# Nanobody variants against a DL-endopeptidase inhibitor IseA family protein

The target is a DL-endopeptidase inhibitor IseA family protein from Pygmaiobacter massiliensis, possibly a single domain of it.

Target sequence: MALAPLGGINSISDDNIPLPNFLNNDQQKLFLAATRLYTGVGGGGHPGYQPDFSVVITQTVGGVTSNYNLDTAFENYAAFEKAIYATFTKAYGKELLSDVGIKEHDGKLYVVDADRGNIGIGFKRVTYEVVSHSEDQIEFIMRGHYQSDVTKPETTTDYPIRMLKETDGWRFDLFASPAFRS

Starting nanobody, numbered sequentially along the chain: QVQLVESGGGLVQAGGSLRLSCAASRRLYSRYTMAWFRQAPGKEREFVAKISWGVGVTTYGDSVKGRFTISRDKGKNTVYLQMDSLKPEDTAVYYCAAQRLDFLGDEPEDYDYWGQGTQVTVSS

The predicted pose of the binder on its target:
């Protein structure tokens, strides 16, 4: 229930995410997990982010005062942390957990109330470019395509992604994802 | 709503350097795109550079590639434009802009929020 896409705050739907066809089923499941976790660590939101706006802590970091809301998508901070390390390498997971948009307080996950508004425009399509593909490493580009007017050239934004095979499964050590909207 | 405040403009001799800053009034969502545009008198606003807030992916306009560097500091909630090897044709009002989606294009119409601008003047 907690990660179901909802309008506005939870704007990415798994049903709308094009899957890289060069990944096997287990790797694709990991890619979807990473996609859902991305915005939870990227400064104030993610697919499946479900804030309780009545539960607020306030912090000043780097001269910016912000509200953080209790996240209800995960049972507690330990559950979120476990999902991070199941999806990302230890080193990259630590980096993601250090993001200014994430705060642990009394064993619970809080996520910064960043300006996010309703996302009305999204990439029209996504393509993939494989950079390298070996038995223990896959590196690729997720390329979002945008075109403001059919008479103009498309513009693109490239999101580098890398996954490594560890002794107990694959992990991403680099990940980012654009917003997907129909 | 996000408010954007630029600083760092001024007068500089050709070949010199300047660094522009743009502070955002609220924490930005990871999918934001931050950009710099510029406008010389009598000309349209020209795309200079953009950066995706969450991942830090950068794109540059052809006229500034190799001379300008866009960066951001998520903790300080600030975007920078380091301008090196400045030319008289870089003279313009420089604007910070923001869009809530990290994949929009390079046209002014693609951006929702704008700063007031800061003047950069490059003398011969």
């Amino acid at each position: 229930m907690a990660l179901a896409p909802l309008g506005g705050i939870n704007s990415i739907s798994d049903d709308n995410i094009p899957l890289p066809n060069f990944l096997n089923n287990d790797q694709q499941k990991l890619f979807l997990a990473a996609t859902r976790l991305y915005t939870g660590v990227g400064g104030g939101g993610h697919p499946g982010y479900q804030p309780d706006f009545s539960v607020v802590i306030t912090q000043t970091v780097g001269g910016v005062t912000s509200n953080y809301n209790l996240d209800t998508a995960f049972e507690n901070y330990a559950a979120f942390e476990k999902a991070i390390y199941a999806t990302f390498t230890k080193a990259y997971g630590k980096e993601l957990l250090s993001d200014v948009g994430i705060k642990e307080h009394d064993g619970k996950l809080y996520v910064v109330d960043a300006d996010r508004g309703n996302i009305g425009i999204g990439f029209k399509r996504v393509t993939y470019e494989v950079v390298s593909h070996s038995e223990d490493q896959i590196e690729f580009i997720m390329r979002g395509h945008y075109q403001s007017d059919v008479t103009k050239p498309e513009t693109t934004t490239d999101y580098p992604i890398r996954m490594l095979k560890e002794t107990d499964g694959w992990r991403f050590d680099l990940f980012a994802s654009p917003a997907f909207r129909s | 709503q996000v408010q954007l405040v630029e600083s760092g403009g001024g007068l500089v001799q050709a070949g010199g350097s300047l660094r522009l800053s743009c502070a955002a009034s609220r924490r930005l969502y990871s999918r934001y795109t931050m950009a710099w545009f510029r406008q010389a008198p009598g000309k349209e606003r020209e795309f200079v550079a953009k950066i995706s807030w969450g991942v830090g992916v950068t794109t540059y306009g052809d006229s500034v590639k190799g001379r300008f560097t866009i960066s951001r500091d998520k903790g300080k909630n600030t975007v920078y434009l380091q301008m090196d090897s400045l030319k008289p044709e870089d003279t313009a009002v420089y604007y910070c802009a923001a869009q809530r989606l990290d994949f929009l294009g390079d046209e002014p119409e693609d951006y929702d929020y704008w700063g007031q601008g800061t003047q950069v003047t490059v003398s011969s």

All structures and effects described here are computed from predictions of the interface, not measured.

## Y29D+Y32E

Y29D+Y32E, in CDR1, ranks far lower than the starting design, which remains the baseline. Binder Tyr29 originally rests against target Gly44, Gly45, Asp115 and Arg116, while Tyr32 hydrogen-bonds to Asp115. The variant yields no reliable pose. Two new carboxylates near a target aspartate may be repelled, though their effects cannot be separated.

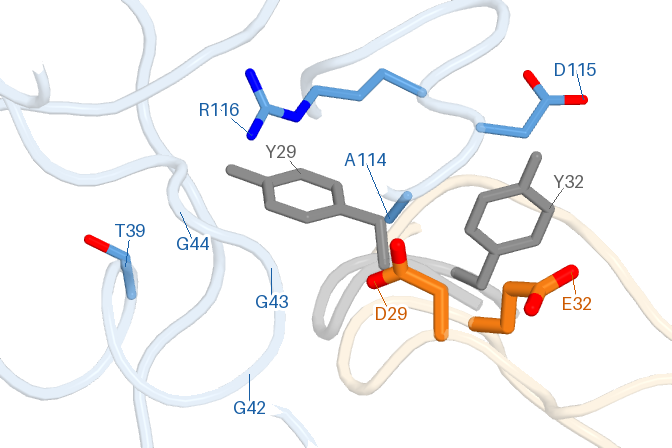
Y29D+Y32E near target Gly44, Asp115 and Arg116, with old side chains gray, new ones orange and target residues blue. The close-ups each come from a single predicted structure, whose polar contacts are dashed; the text follows the consensus of the predictions, so the two can differ.

## Y32D

The predicted effect of Y32D is negative. Binder Tyr32 both touches and hydrogen-bonds to target Asp115, whereas the aspartate variant cannot be docked with confidence. Exchanging a hydrogen-bond donor for a like charge is a plausible cause.

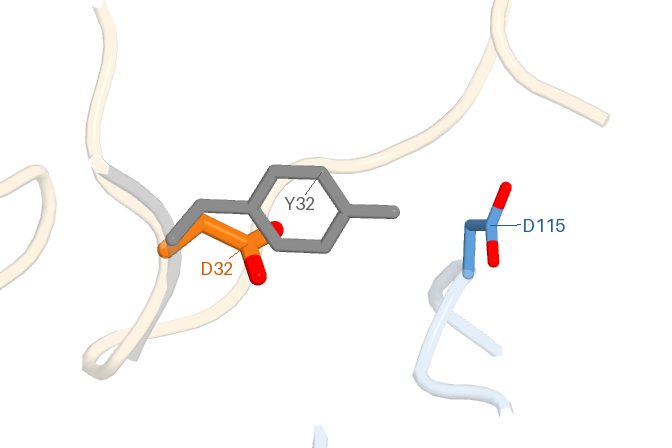
Y32D beside target Asp115, overlaid on the baseline pose.

## R27W

R27W, also in CDR1, ranks lower. Binder Arg27 lies against target Val64, Val100, Val112 and Ala114, hydrogen-bonds to the Val61 backbone and pairs its own backbone with that of Asp115. Tryptophan still contacts the valines and bonds to target Ser66, but loses both backbone bonds, suggesting that nonpolar contact alone is insufficient.

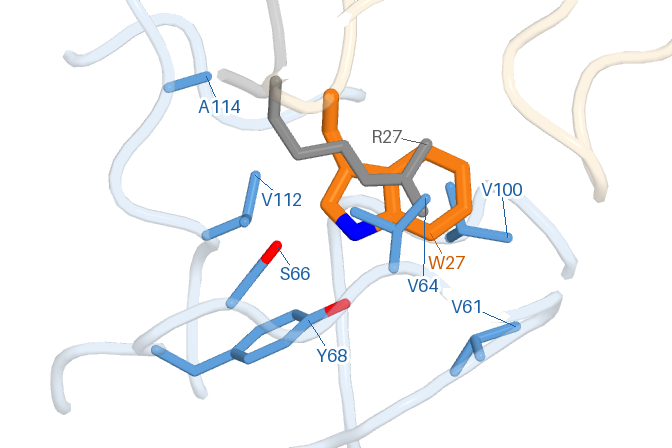
R27W among target Val61, Val64, Ser66, Val100 and Val112.

## R27K+F103Y

R27K+F103Y has a strongly negative predicted effect. It shortens the binder's basic side chain at 27 and adds a hydroxyl to CDR3 Phe103, which sits against target Ile121 and Tyr146. No dependable pose emerges, and this variant alone cannot show which edit is responsible.

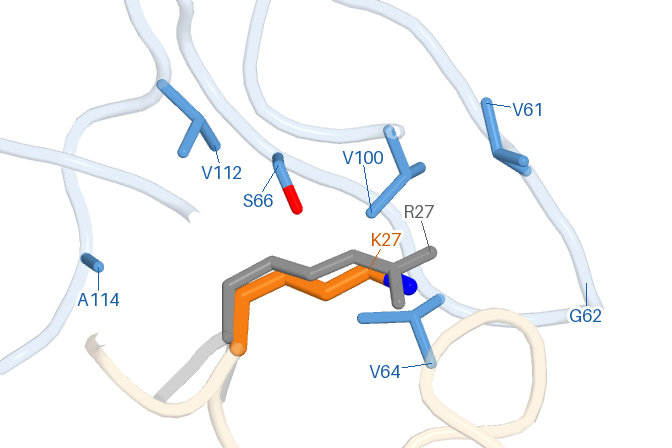
R27K near target Val61, Val64 and Val112, overlaid on the baseline pose.

## L104F+Y113A

L104F+Y113A, in CDR3, ranks level with the baseline and is not kept. Binder Leu104 only grazes target Tyr146, and Tyr113 only grazes Asp115. Phe104 contacts target Thr157 and bonds to it through its backbone, while Ala113 makes no consistent contact. Binder Glu109 gains a salt bridge to target Lys152 as Val55 leaves Tyr159, so gains and losses may cancel.

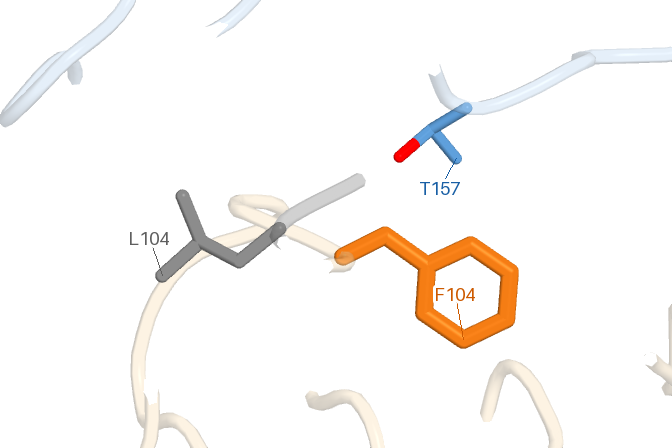
L104F beside target Thr157, with the old binder overlaid on the new pose.

## R27K

On its own, R27K ranks far lower. The contacts of binder Arg27 with the target's valine patch give way to an uncertain pose, so this edit is enough to explain the result of R27K+F103Y. Because lysine keeps the charge, arginine's reach and its flat guanidinium, with several hydrogen-bond donors, probably matter.

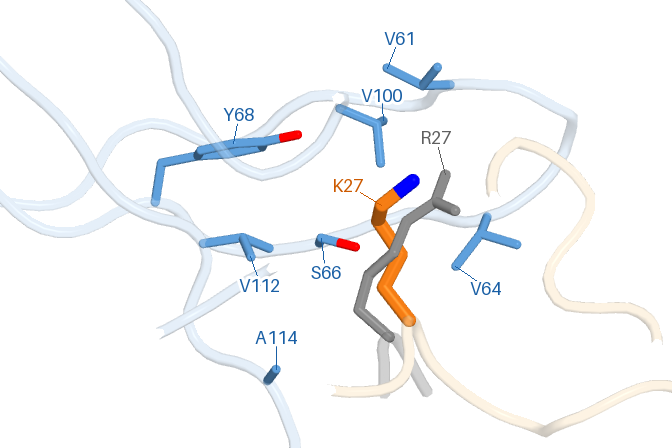
R27K near target Val61, Val64 and Ser66, overlaid on the baseline pose.

## S30N+V57I

The predicted effect of S30N+V57I is positive, and the pair becomes the baseline. In CDR1, the backbone bond from Ser30 to target Gly42 is replaced by a bond from Asn30 to the Val41 backbone. In CDR2, Val57 touches target Thr157, whereas the larger Ile57 reaches Pro160. Binder Arg31 also gains bonds to the backbones of target Ser177 and Pro178, although Val55 loses Tyr159. The added polar contacts may help, but neither edit can be credited individually.

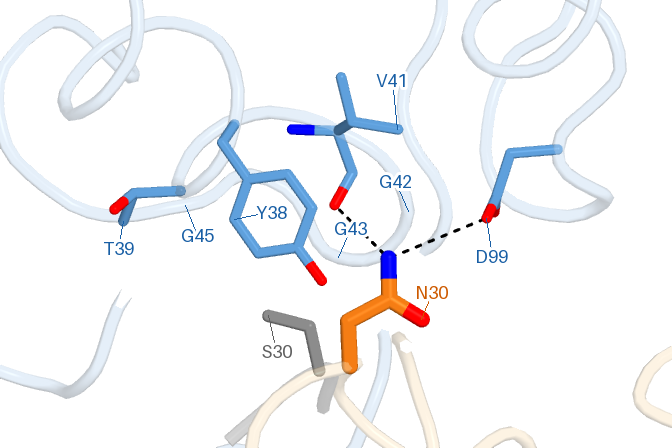
S30N near target Tyr38, Val41 and Gly42.

## R31Q

R31Q leaves the ranking essentially unchanged and is set aside. Binder Arg31 hydrogen-bonds to target Thr39 and the Ser177 and Pro178 backbones. The shorter, neutral glutamine keeps only a contact with Ala179, and binder Asn30 loses its bond to Val41. These bonds therefore appear dispensable.

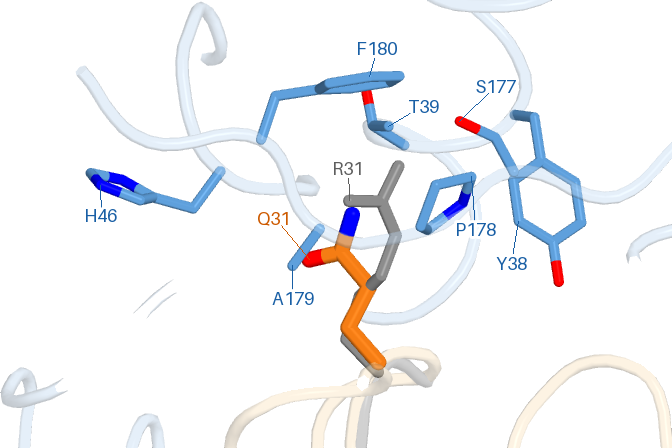
R31Q near target Thr39, Ser177, Pro178 and Ala179.

## R100P

R100P, in CDR3, has a neutral predicted effect and is not adopted. Binder Arg100 touches target Gly117, and proline keeps that contact while adding Ile119. Binder Leu101 gains target Tyr146 and Asp102 bonds to the Ala179 backbone, but Val2 leaves Asp115. In this baseline, the arginine's charge seems to contribute little.

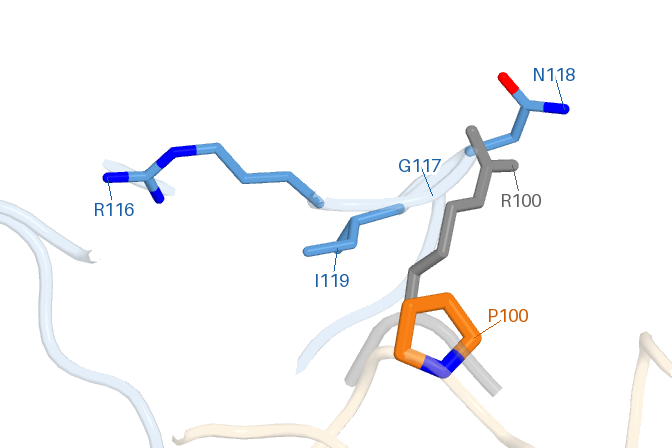
R100P beside target Gly117 and Ile119.

## L101F

With L101F, in CDR3, the ranking holds steady and the baseline stays. Like leucine, the binder's phenylalanine lies against target Ile119 and Ile121, and it extends to Gly122. The extra surface may be offset by lost bonds from binder Arg31 to target Pro178 and from Asp102 to Tyr159.

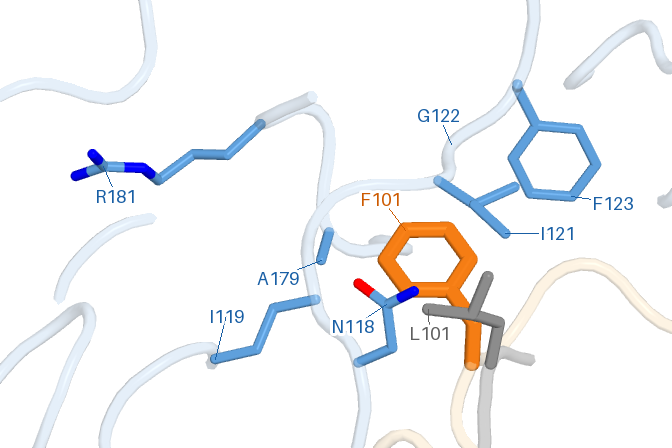
L101F near target Ile119, Ile121 and Gly122.

## G54S+L101I

G54S+L101I ranks about the same as the baseline and is dropped. Binder position 54, in CDR2, only brushes target Tyr38 as either glycine or serine. The branched Ile101 keeps target Ile121 but gives up Ile119, a small loss of nonpolar contact that seems tolerated.

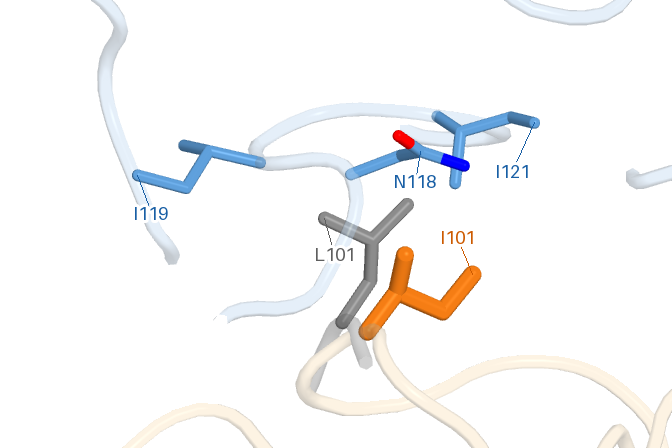
L101I near target Asn118, Ile119 and Ile121.

## R26Y+R27I

For R26Y+R27I, in CDR1, the predicted effect is large and negative. Binder Arg26 bonds to the target Asp113 backbone, whereas tyrosine merely touches Ala114. Ile27 retains only target Val100 from the arginine's network. The pose shifts, and binder residues 27 and 29 both lose their backbone bonds to Asp115, suggesting that one or both arginines hold CDR1 in place.

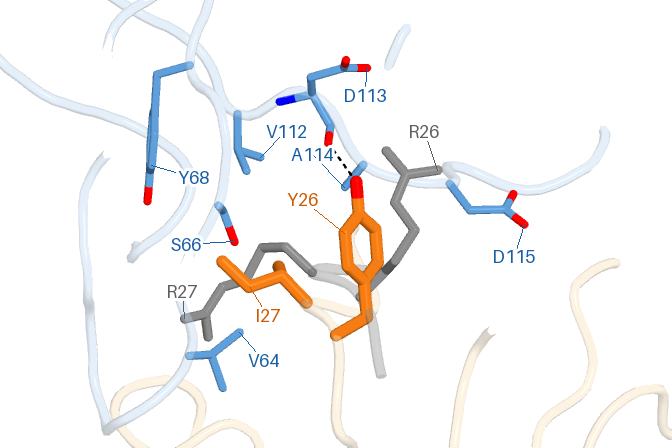
R26Y+R27I near target Val112, Asp113, Ala114 and Asp115.

## D102L

D102L, in CDR3, ranks much lower. Binder Asp102 hydrogen-bonds to target Tyr159 through both side chain and backbone. Leucine, whose side chain cannot accept a hydrogen bond, contacts Ile119 instead. CDR1 also loses bonds to target Asp115, Ser177 and Pro178, so the aspartate may help position the whole binder.

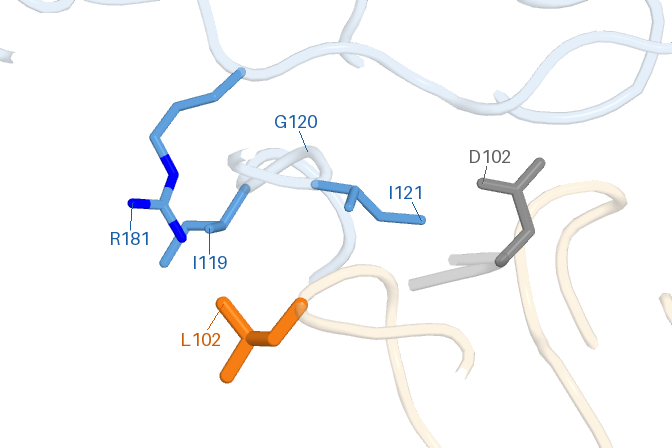
D102L near target Ile119 and Ile121, with the old binder overlaid on the new pose.

## L101Q+L104Y

L101Q+L104Y produces no appreciable predicted effect and is not carried forward. Binder Gln101 trades target Ile119 and Ile121 for Asn118, while Tyr104 reaches Ser148 where leucine had no stable partner. Unless the edits compensate for each other, position 101 does not need to be hydrophobic.

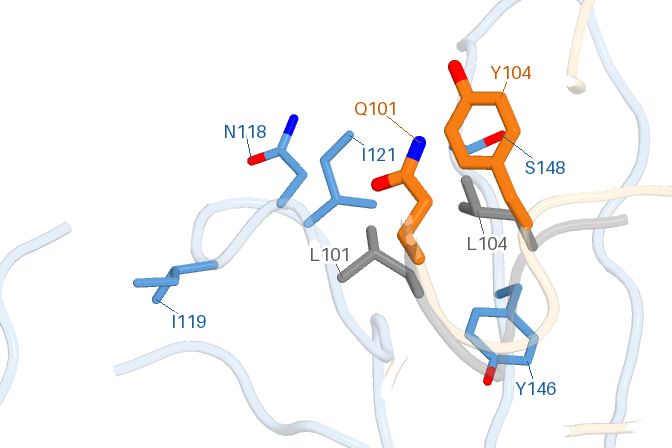
L101Q+L104Y near target Asn118, Ile119, Ile121 and Ser148.

## Y29G

Y29G ranks higher and joins S30N+V57I in the baseline. Glycine gives up the ring's contacts with target Gly43, Gly45 and Arg116 but keeps the backbone bond to Asp115. Binder Arg27 gains bonds to target Ser66 and the Val64 backbone, and Arg31 moves from Ser177 and Pro178 to the Asn118 backbone. A smaller, more flexible residue may let CDR1 settle more closely, without the negative charge that Y29D introduces.

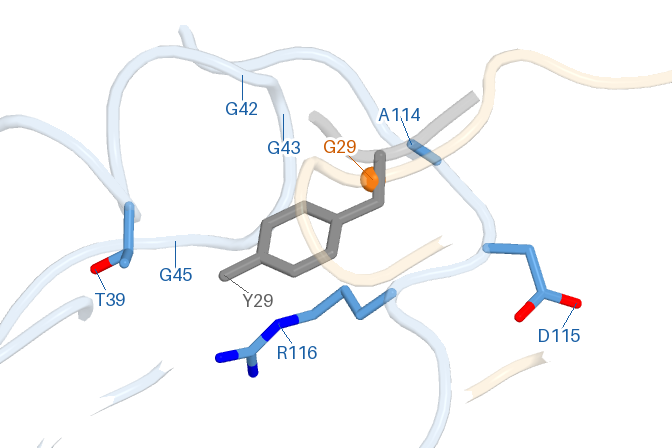
Y29G near target Gly43, Gly45, Asp115 and Arg116.

## L28D+R100I

The predicted effect of L28D+R100I is sharply negative. In the current baseline, binder Arg100 forms a salt bridge with target Asp115 and hydrogen-bonds to Asn118, while isoleucine only touches Asp115. In CDR1, Leu28 lightly contacts target Gly42, Ala114 and Asp115, and aspartate rests on Ala114. The pose moves, and binder Arg26 and Arg27 lose their links to Asp113 and Val61. Either the added acid or the lost salt bridge could be responsible, although the earlier baseline tolerates R100P.

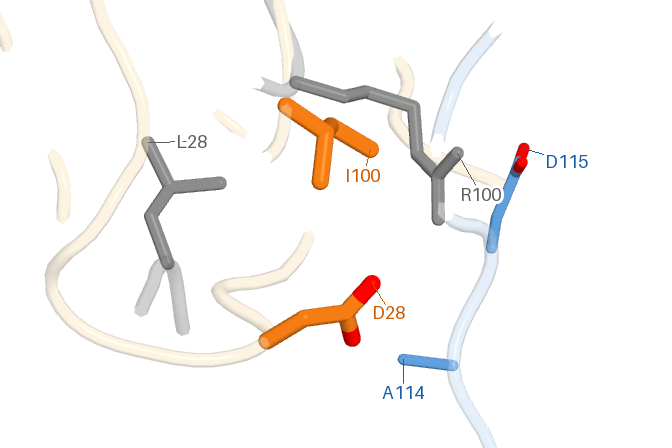
L28D+R100I near target Ala114 and Asp115, with the old binder overlaid on the new pose.

## Y32P

Y32P lowers the ranking. Proline keeps binder Tyr32's contact with target Gly117 but loses Asp115, and binder Arg31 and Arg100 each lose a bond to Asn118. Together with Y32D, this suggests that the tyrosine's bond to Asp115 is valuable, although proline may also distort the loop.

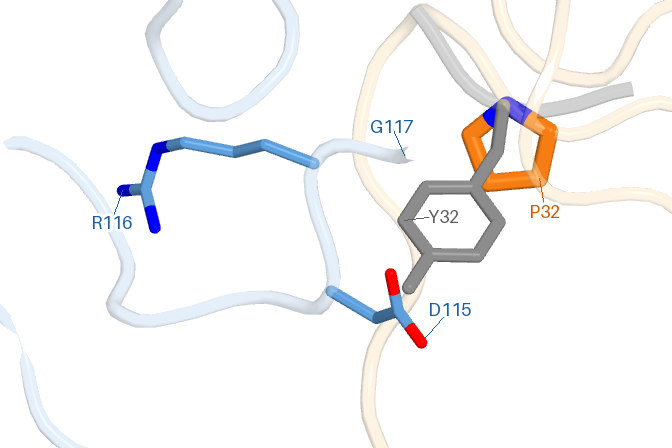
Y32P beside target Asp115, Arg116 and Gly117.

## R27I+L101E

R27I+L101E ranks below the baseline. Binder Ile27 retains target Val112, Ala114 and the backbone bond to Asp115, but cannot reproduce arginine's bonds to Val61, Val64 and Ser66. Glu101 keeps target Asn118 and exchanges Leu6 for Ile121. Earlier variants make position 27 the likelier cause, but an acid at 101 is untested alone.

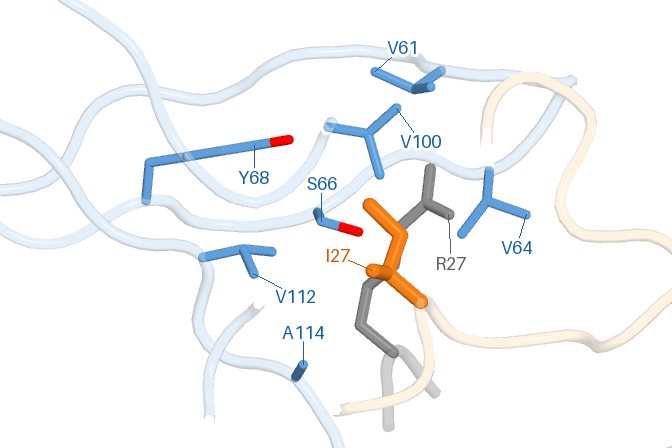
R27I near target Val61, Val64, Ser66 and Val112.

## Final design and target preferences

The best design carries Y29G+S30N+V57I and ranks far higher than the start, with a moderately confident predicted interface.

Final sequence: QVQLVESGGGLVQAGGSLRLSCAASRRLGNRYTMAWFRQAPGKEREFVAKISWGVGITTYGDSVKGRFTISRDKGKNTVYLQMDSLKPEDTAVYYCAAQRLDFLGDEPEDYDYWGQGTQVTVSS

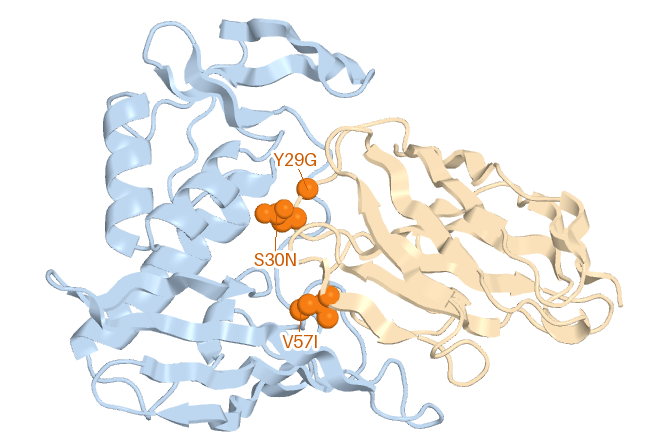
The final complex, with the target pale blue, the binder pale orange and side chains that differ from the start as orange spheres.

The predictions favor a CDR1 anchored around target Asp115. Binder position 27 calls for arginine, which spans the valine patch and hydrogen-bonds to Val61, Val64 and Ser66. Tyrosine at 32 supplies a donor to Asp115, and glycine at 29 keeps a backbone bond to it with minimal bulk. Asn30 and Ile57 are favored as a pair.

In CDR3, the predictions favor aspartate at 102, bonded to target Tyr159. Binder Arg26 and Arg100 form salt bridges with target Asp113 and Asp115 in the final model and seem worth retaining, though neither is shown to be essential. Binder positions 31, 54, 101, 104 and 113 appear more permissive. The edits to avoid are replacements of Arg27, even by lysine, acids in CDR1 near target Asp115, proline at 32 and leucine at 102.